The target is a glutathione binding-like protein from Photobacterium phosphoreum.

Target sequence: MADKYNDFISNDIISRTKTIEWLFYQASTEGTVFGAYGHFSTYHNDKIIDTYPRERYLKETIIVLNYINSELNNKLFLVENKYSIADIAMFPWIIWIINFYNIEDVIDMSIYSNITDWVARCCARPETIKGLDTYHYLNIKNNQ

Starting minibinder sequence: SIVDTVLEIIEESDDLEEAIEKVLEVIVEFPPSLSSSDDDEEKKEELQKAFQILNFLIIEYVEQNN

Computed backbone of the complex, before any changes:
């Protein structure tokens, strides 16, 4: 009974608690730090003269990346090697800082191999794309 | 817009898991090169709103599976 309703979150109390802790980390730290870095480095960059906030949030970004990378050591996913809502909350921000904030211009992401391998695993999941009509969304965006 | 696409997904999806997966796909597969102009800042704002919507769906998912 219990597992059919919890594809993205475990009913095991230890795993569920860890999942909720990651959700708090994303809301309080990952998203806010990465978003602040983006604000002071790329978004509205032509209006910001003082470089100290960008440098500060770059350092905070590195702290977040170090933490995530270390937590992924010898793990496939953030909680008990099983894809969960914790991964769903966390991994899109990595893609975002690479693609839109160009973090690779200032950080060598190859040193975070646990993160890059983890993001690739999250993106390659068949269930991540099974409900998406990729042809439909591409036609909306790409067909003039 | 990205936000309009996300809101349509939520309206059309059969359940919250489907909505989450489809919204996640929009967020992670949205290519920056779709904008050939200086509109990248508007796209970044739209994607930030999409992240906020995803976070809302995640909170609802946790509540439904309590």
């Amino acid at each position: 009974m219990a597992d059919k309703y919890n594809d993205f979150i475990s009913n095991d109390i230890i795993s569920r608690t860890k999942t909720i802790e990651w959700l708090f980390y994303q809301a309080s730290t990952e998203g806010t730090v990465f978003g602040a870095y983006g604000h002071f480095s790329t978004y509205h960059n032509d209006k910001i003269i003082d470089t100290y906030p960008r440098e500060r949030y770059l350092k905070e970004t590195i702290i977040v990346l170090n933490y995530i990378n270390s937590e992924l050591n010898n793990k496939l996913f953030l909680v008990e090697n099983k894809y969960s809502i914790a991964d769903i909350a966390m991994f899109p921000w990595i893609i975002w800082i690479i693609n839109f904030y160009n973090i690779e211009d200032v950080i060598d992401m190859s040193i975070y191999s646990n993160i890059t391998d983890w993001v690739a695993r999250c993106c390659a999941r068949p269930e991540t794309i099974k409900g998406l009509d990729t042809y439909h969304y591409l036609n909306i965006k790409n067909n003039q | 817009s990205i936000v309009d696409t996300v809101l349509e997904i939520i309206e059309e999806s059969d359940d919250l898991e489907e909505a989450i997966e489809k919204v996640l796909e929009v967020i992670v597969e949205f290519p920056p090169s779709l904008s050939s102009s200086d509109d990248d800042e508007e796209k970044k704002e739209e994607l930030q709103k999409a992240f906020q919507i995803l976070n809302f769906l995640i909170i609802e998912y946790v509540e439904q599976n309590n």

Every structure and binding effect described here is a computational prediction, not a measurement.

## Trial 1: Tyr61→His

Binder Tyr61, in helix 3, rests against target Phe8 and Ile9 and hydrogen-bonds to the Phe8 backbone. Given Tyr61→His, predicted binding drops sharply. The variant cannot be placed reliably on the target. The smaller, more polar histidine probably neither covers the hydrophobic pair nor reaches the backbone.

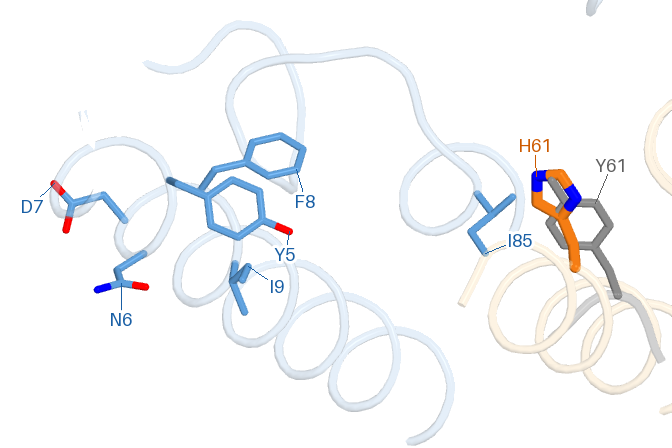
Tyr61→His near target Phe8, Ile9 and Ile85, with the old side chain gray, the new one orange and target residues blue. The close-ups each come from a single predicted structure, whose polar contacts are dashed; the discussion ignores those that don't recur across predictions.

## Trial 2: Leu24→Ile and Glu25→Asp

In binder helix 2, Leu24 nestles against target Ile88, Phe91 and Pro92, while Glu25 grazes Thr128, Ile129 and Leu132. With both substitutions, predicted affinity is greatly diminished versus the running best, here the starting design. No dependable binding mode emerges. Isoleucine branches closer to the backbone and aspartate is less suited to helices, so either could be responsible.

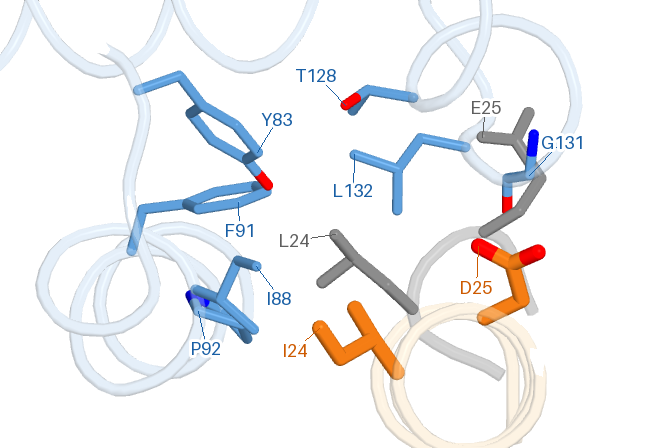
Leu24→Ile and Glu25→Asp near target Ile88, Phe91, Pro92, Thr128 and Leu132.

## Trial 3: Tyr61→Gln

Binder Tyr61 again starts against target Phe8 and Ile9. If Tyr61→Gln is introduced, the predicted verdict is severe impairment. The binder's placement becomes uncertain. Glutamine, like histidine, can form hydrogen bonds, so tyrosine's large ring and reach likely matter here.

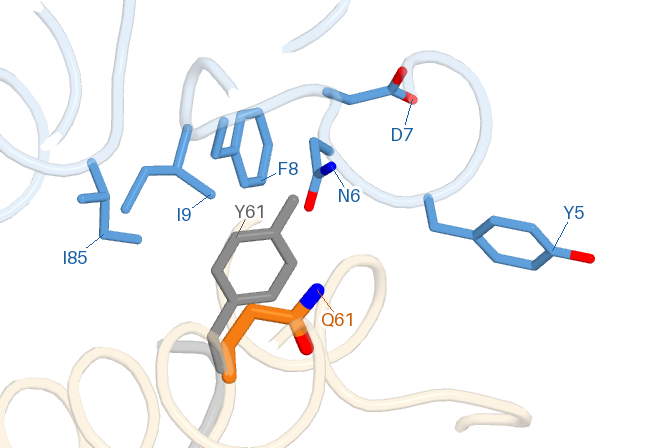
Tyr61→Gln laid onto the earlier design's pose, near target Phe8, Ile9 and Ile85.

## Trial 4: Ile20→Phe and Gln48→Thr

Binder Ile20, in helix 2, touches target Ile88, and binder Gln48, in helix 3, lies against target Trp96. Following Ile20→Phe and Gln48→Thr, modelled binding is greatly reduced. No trustworthy arrangement of the complex is found. Phenylalanine may crowd the interface, or threonine may fall short of Trp96; the trial cannot separate the two.

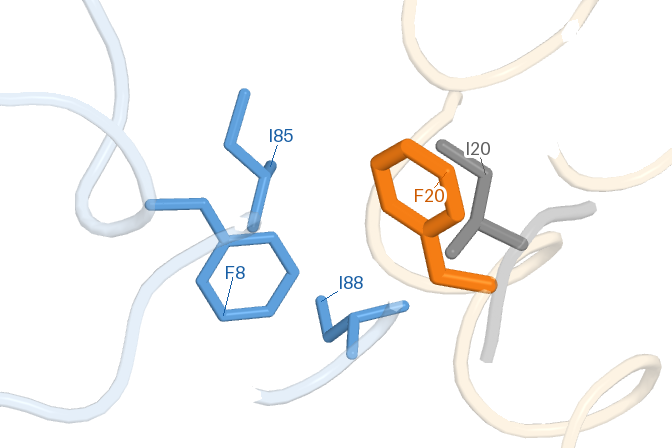
Ile20→Phe near target Phe8, Ile85 and Ile88.

## Trial 5: Phe51→Glu

Binder Phe51, in helix 3, sits against target Pro92, Trp93 and Trp96. With Phe51→Glu, predicted binding goes down steeply, and the binder has no well-defined position. Burying a charge against proline and two tryptophans probably strips it of water without offering a compensating partner.

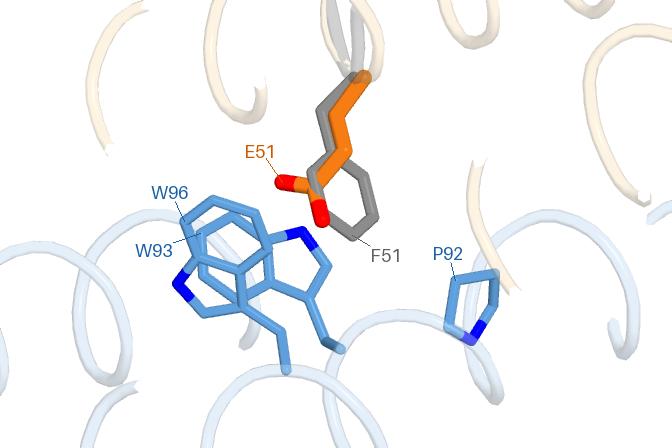
Phe51→Glu laid onto the earlier design's pose, near target Pro92, Trp93 and Trp96.

## Trial 6: Ile2→Val

Binder Ile2, in helix 1, has no lasting contact with the target. The Ile2→Val variant roughly keeps its predicted affinity. Valine makes no lasting contact either, which likely explains why losing one carbon matters little. Ile2 stays.

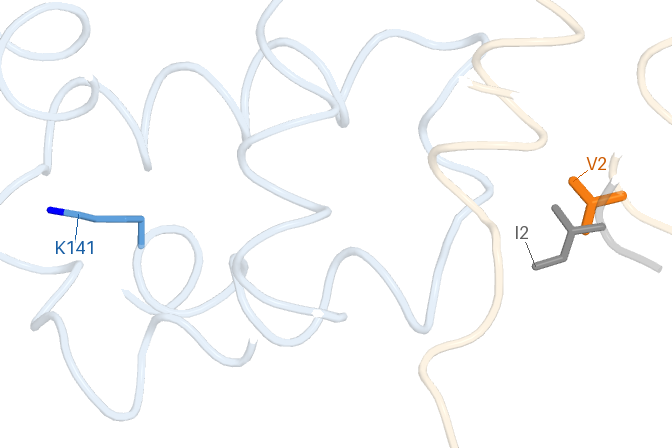
Ile2→Val with target Lys141.

## Trial 7: Leu24→Gly

Binder Leu24 covers target Ile88, Phe91 and Pro92. Given Leu24→Gly alone, computed binding falls heavily. The complex no longer settles into a credible arrangement. Glycine presumably leaves a hydrophobic gap and loosens the helix; together with trial 2, this suggests that leucine fits here particularly well.

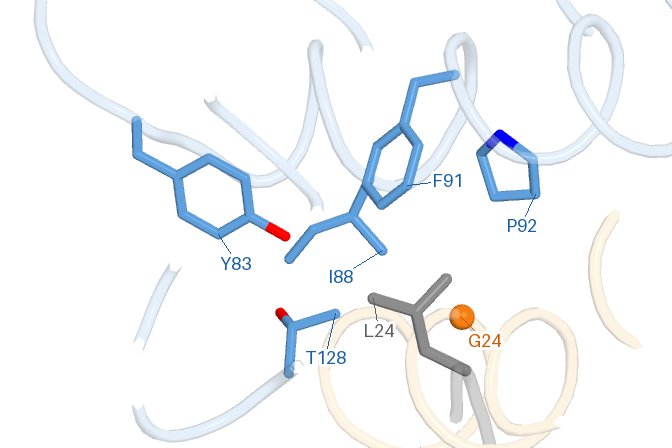
Leu24→Gly near target Ile88, Phe91 and Pro92.

## Trial 8: Phe30→Tyr

Binder Phe30, in helix 2, leans on target Phe100. With Phe30→Tyr, predicted affinity improves over the running best, and the substitution is carried forward. Tyrosine keeps the same partner. Its hydroxyl may suit a partly exposed site, but the contacts do not explain the gain.

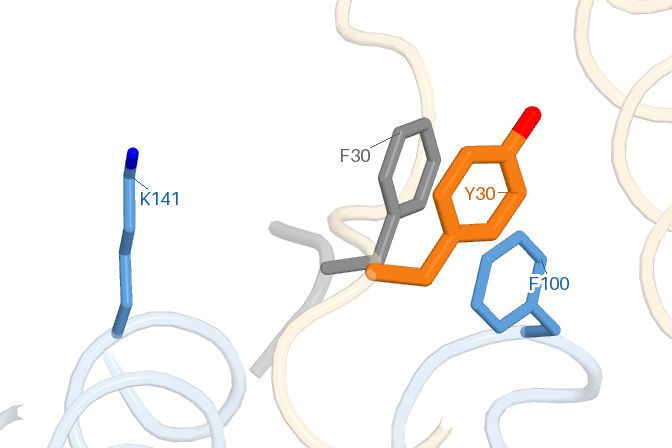
Phe30→Tyr near target Phe100 and Lys141.

## Trial 9: Ile58→Ala

Binder Ile58, in helix 3, contacts target Leu23, Ile85 and Ala89. If Ile58→Ala is introduced, binding is expected to be impaired. Alanine keeps Leu23 and Ile85 but loses Ala89, and the binder shifts. Its Ile20 and Val62 gain contacts with target Ile85 and Ile20, respectively, while its Pro32 and Gln48 leave target Asn99 and Trp96. Isoleucine's bulk probably helps seat the whole binder.

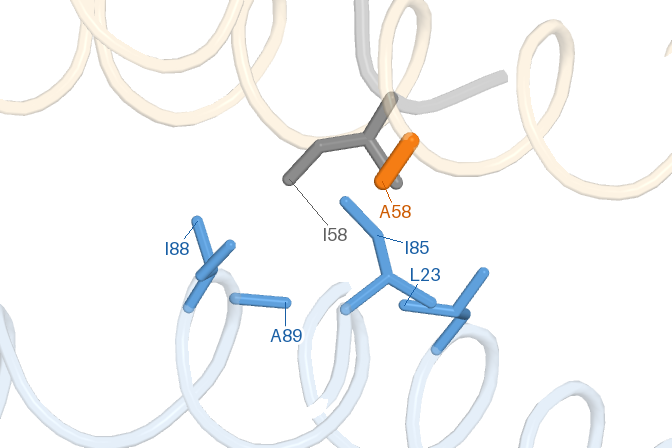
Ile58→Ala near target Leu23, Ile85, Ile88 and Ala89.

## Trial 10: Glu21→Lys

In the running best, binder Glu21 of helix 2 touches target Phe8 and Glu127 and forms a salt bridge with Arg125. Following Glu21→Lys, predicted binding is reduced. Lysine retains only Phe8. Elsewhere, binder Ile20 gains target Ile85 and binder Lys44 loses target Tyr101. A positive charge near Arg125 is a plausible cause of the decline.

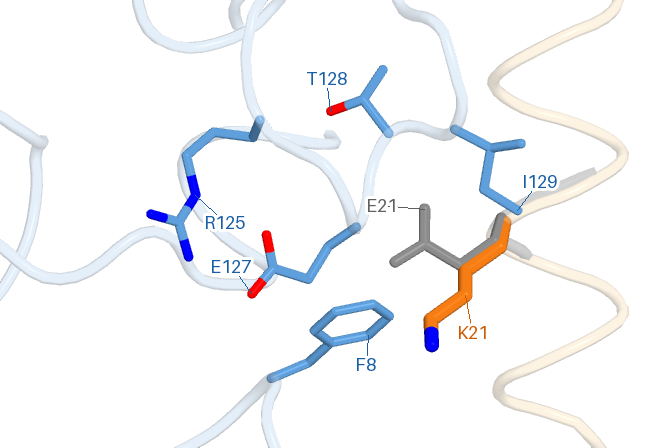
Glu21→Lys near target Phe8, Arg125 and Glu127.

## Trial 11: Pro31→Met

Binder Pro31, in helix 2, only brushes target Phe100. With Pro31→Met, modelled binding goes down sharply. Methionine reaches target Ile95 and binder Leu34 gains Phe100, but binder Val28 loses target Pro92, and binder Pro32 loses Asn99 and Phe100. In this sequence context, replacing the rigid proline seems to rearrange its neighbors at a net cost.

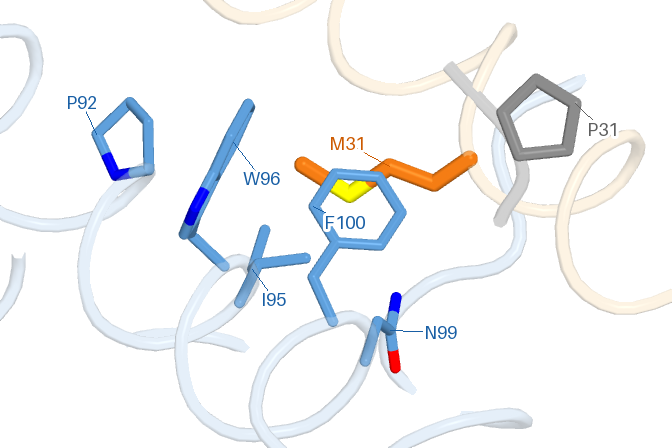
Pro31→Met near target Pro92, Ile95, Asn99 and Phe100.

## Trial 12: Phe51→Met

Binder Phe51 fills the space beside target Pro92, Trp93 and Trp96. The Phe51→Met variant gains predicted affinity and becomes the running best. Methionine keeps all three partners. Binder Gln48 and Gln52 now meet Trp93, and binder Lys44 forms a backbone hydrogen bond with Trp96, although binder Leu24 and Val28 lose Pro92. Unlike glutamate, methionine preserves the hydrophobic character, and its flexibility may let helix 3 settle closer to the tryptophans.

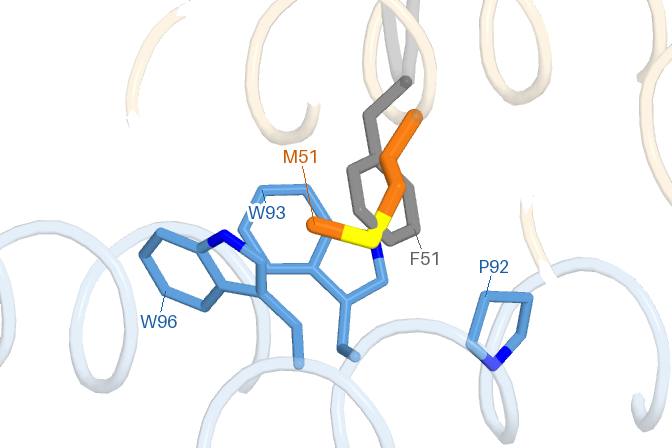
Phe51→Met near target Pro92, Trp93 and Trp96.

## Trial 13: Glu29→His

Binder Glu29, in helix 2, skims target Leu132. Given Glu29→His, predicted binding stays about level. Histidine makes the same marginal contact, so this position probably contributes little. Glu29 stays.

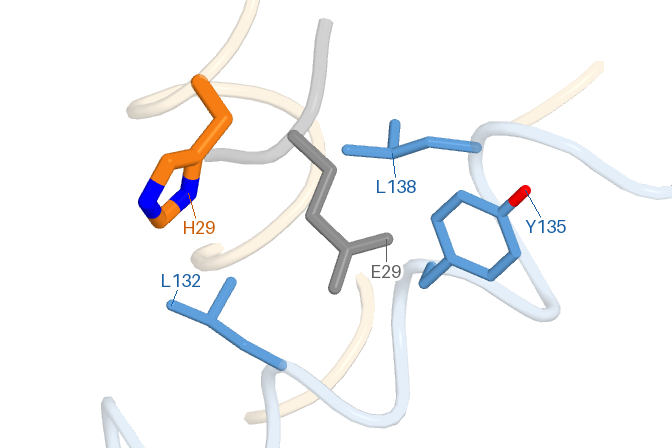
Glu29→His near target Leu132, Tyr135 and Leu138.

## Trial 14: Glu21→Leu and Pro31→Met

In the current running best, binder Glu21 touches target Phe8 without the earlier salt bridge, and binder Pro31 lightly meets target Phe100. With Glu21→Leu and Pro31→Met together, predicted affinity improves, and both are carried forward.

Leu21 lies against Phe8, and Met31 now spans target Pro92, Ile95 and Phe100. Binder Leu34 and Ser36 gain Phe100, and Ser36 hydrogen-bonds to target Asn102. Meanwhile, binder Ile20, Val28 and Tyr30 lose target Ile88, Ile95 and Phe100, respectively.

Leucine plausibly suits Phe8 better than either charged residue, and methionine covers more hydrophobic surface than proline. Yet Pro31→Met alone is strongly unfavorable in trial 11, so its fit may depend on Leu21, on the Met51 adopted since, or on both. Neither substitution can take the credit alone.

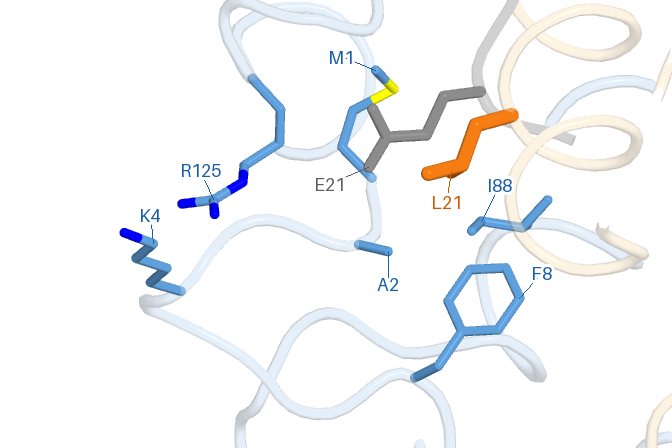
Glu21→Leu near target Ala2, Phe8, Ile88 and Arg125.

## Trial 15: Glu41→Gln

Binder Glu41, in helix 3, contacts target Thr42. If Glu41→Gln is introduced, the predicted result is a large impairment. Glutamine holds no persistent target contact, binder Ser36 loses both Phe100 and its hydrogen bond to Asn102, and binder Val28 loses target Thr128. The negative charge may help organize the nearby binder loop, though no salt bridge to the target accounts for the effect.

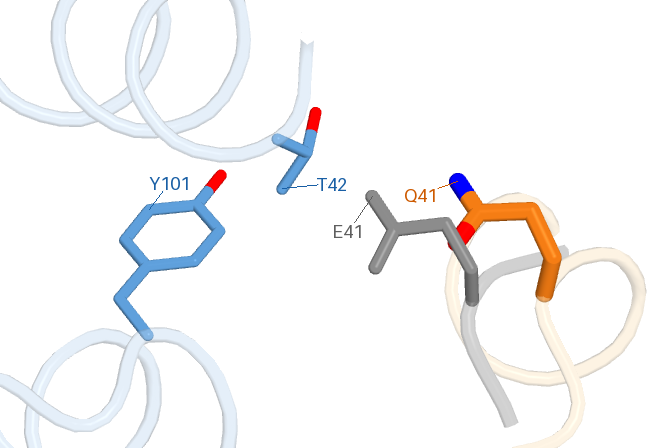
Glu41→Gln near target Thr42 and Tyr101.

## Trial 16: Asp39→Val

Binder Asp39, early in helix 3, makes no consistent target contact. Following Asp39→Val, computed binding is reduced. Valine just grazes target Tyr43, and the backbone hydrogen bond between binder Lys44 and target Trp96 disappears. Aspartate often stabilizes the beginning of a helix, so the effect may act through the binder's own structure.

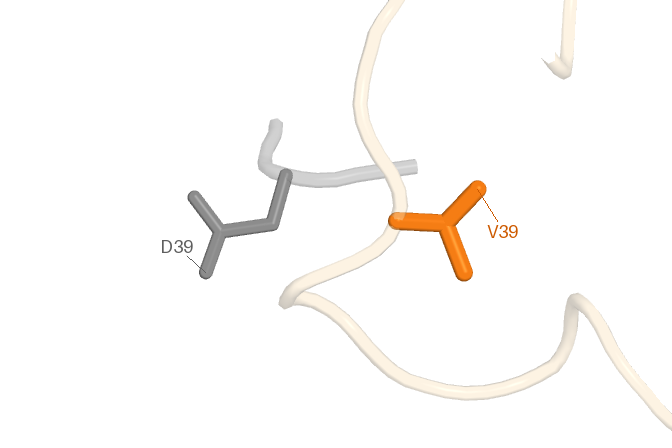
Asp39→Val, with no target residue close enough to be drawn.

## The resulting design

The overall best is the trial 14 design, carrying Glu21→Leu, Phe30→Tyr, Pro31→Met and Phe51→Met. It is predicted to bind far better than the starting design, with a confidently modelled interface.

Final sequence: SIVDTVLEIIEESDDLEEAILKVLEVIVEYMPSLSSSDDDEEKKEELQKAMQILNFLIIEYVEQNN

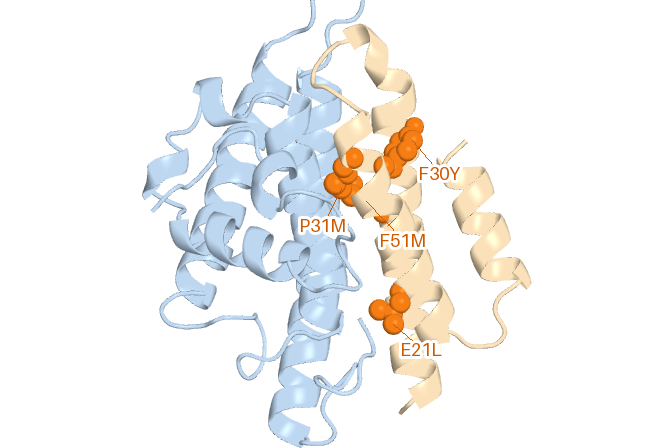
The final complex, with the target pale blue, the binder pale orange and side chains that differ from the start as orange spheres.

## What the target wants

The predictions favor hydrophobic side chains of well-matched shape along binder helices 2 and 3. These are tyrosine at 61 against target Phe8 and Ile9, leucine at 24 against Ile88 and Phe91, and isoleucine at 58 against Leu23, Ile85, Ile88 and Ala89. At binder position 51, flexible methionine is preferred against target Pro92, Trp93 and Trp96. Tyrosine is favored at 30, while Leu21 and Met31 are supported only as a pair, in the presence of Met51.

Polar contacts accompany this core in the final model: binder Ser36 with target Asn102, Lys44 with Trp96 and Phe100, Asn55 with Gln26, Ala89 and Trp93, and Asn65 with Arg16. The predictions also favor keeping binder Asp39 and Glu41 acidic, whereas positions 2 and 29 tolerate the substitutions tried. They argue against shrinking the side chains at 24, 58 or 61, burying a charge at 51, or placing lysine at 21.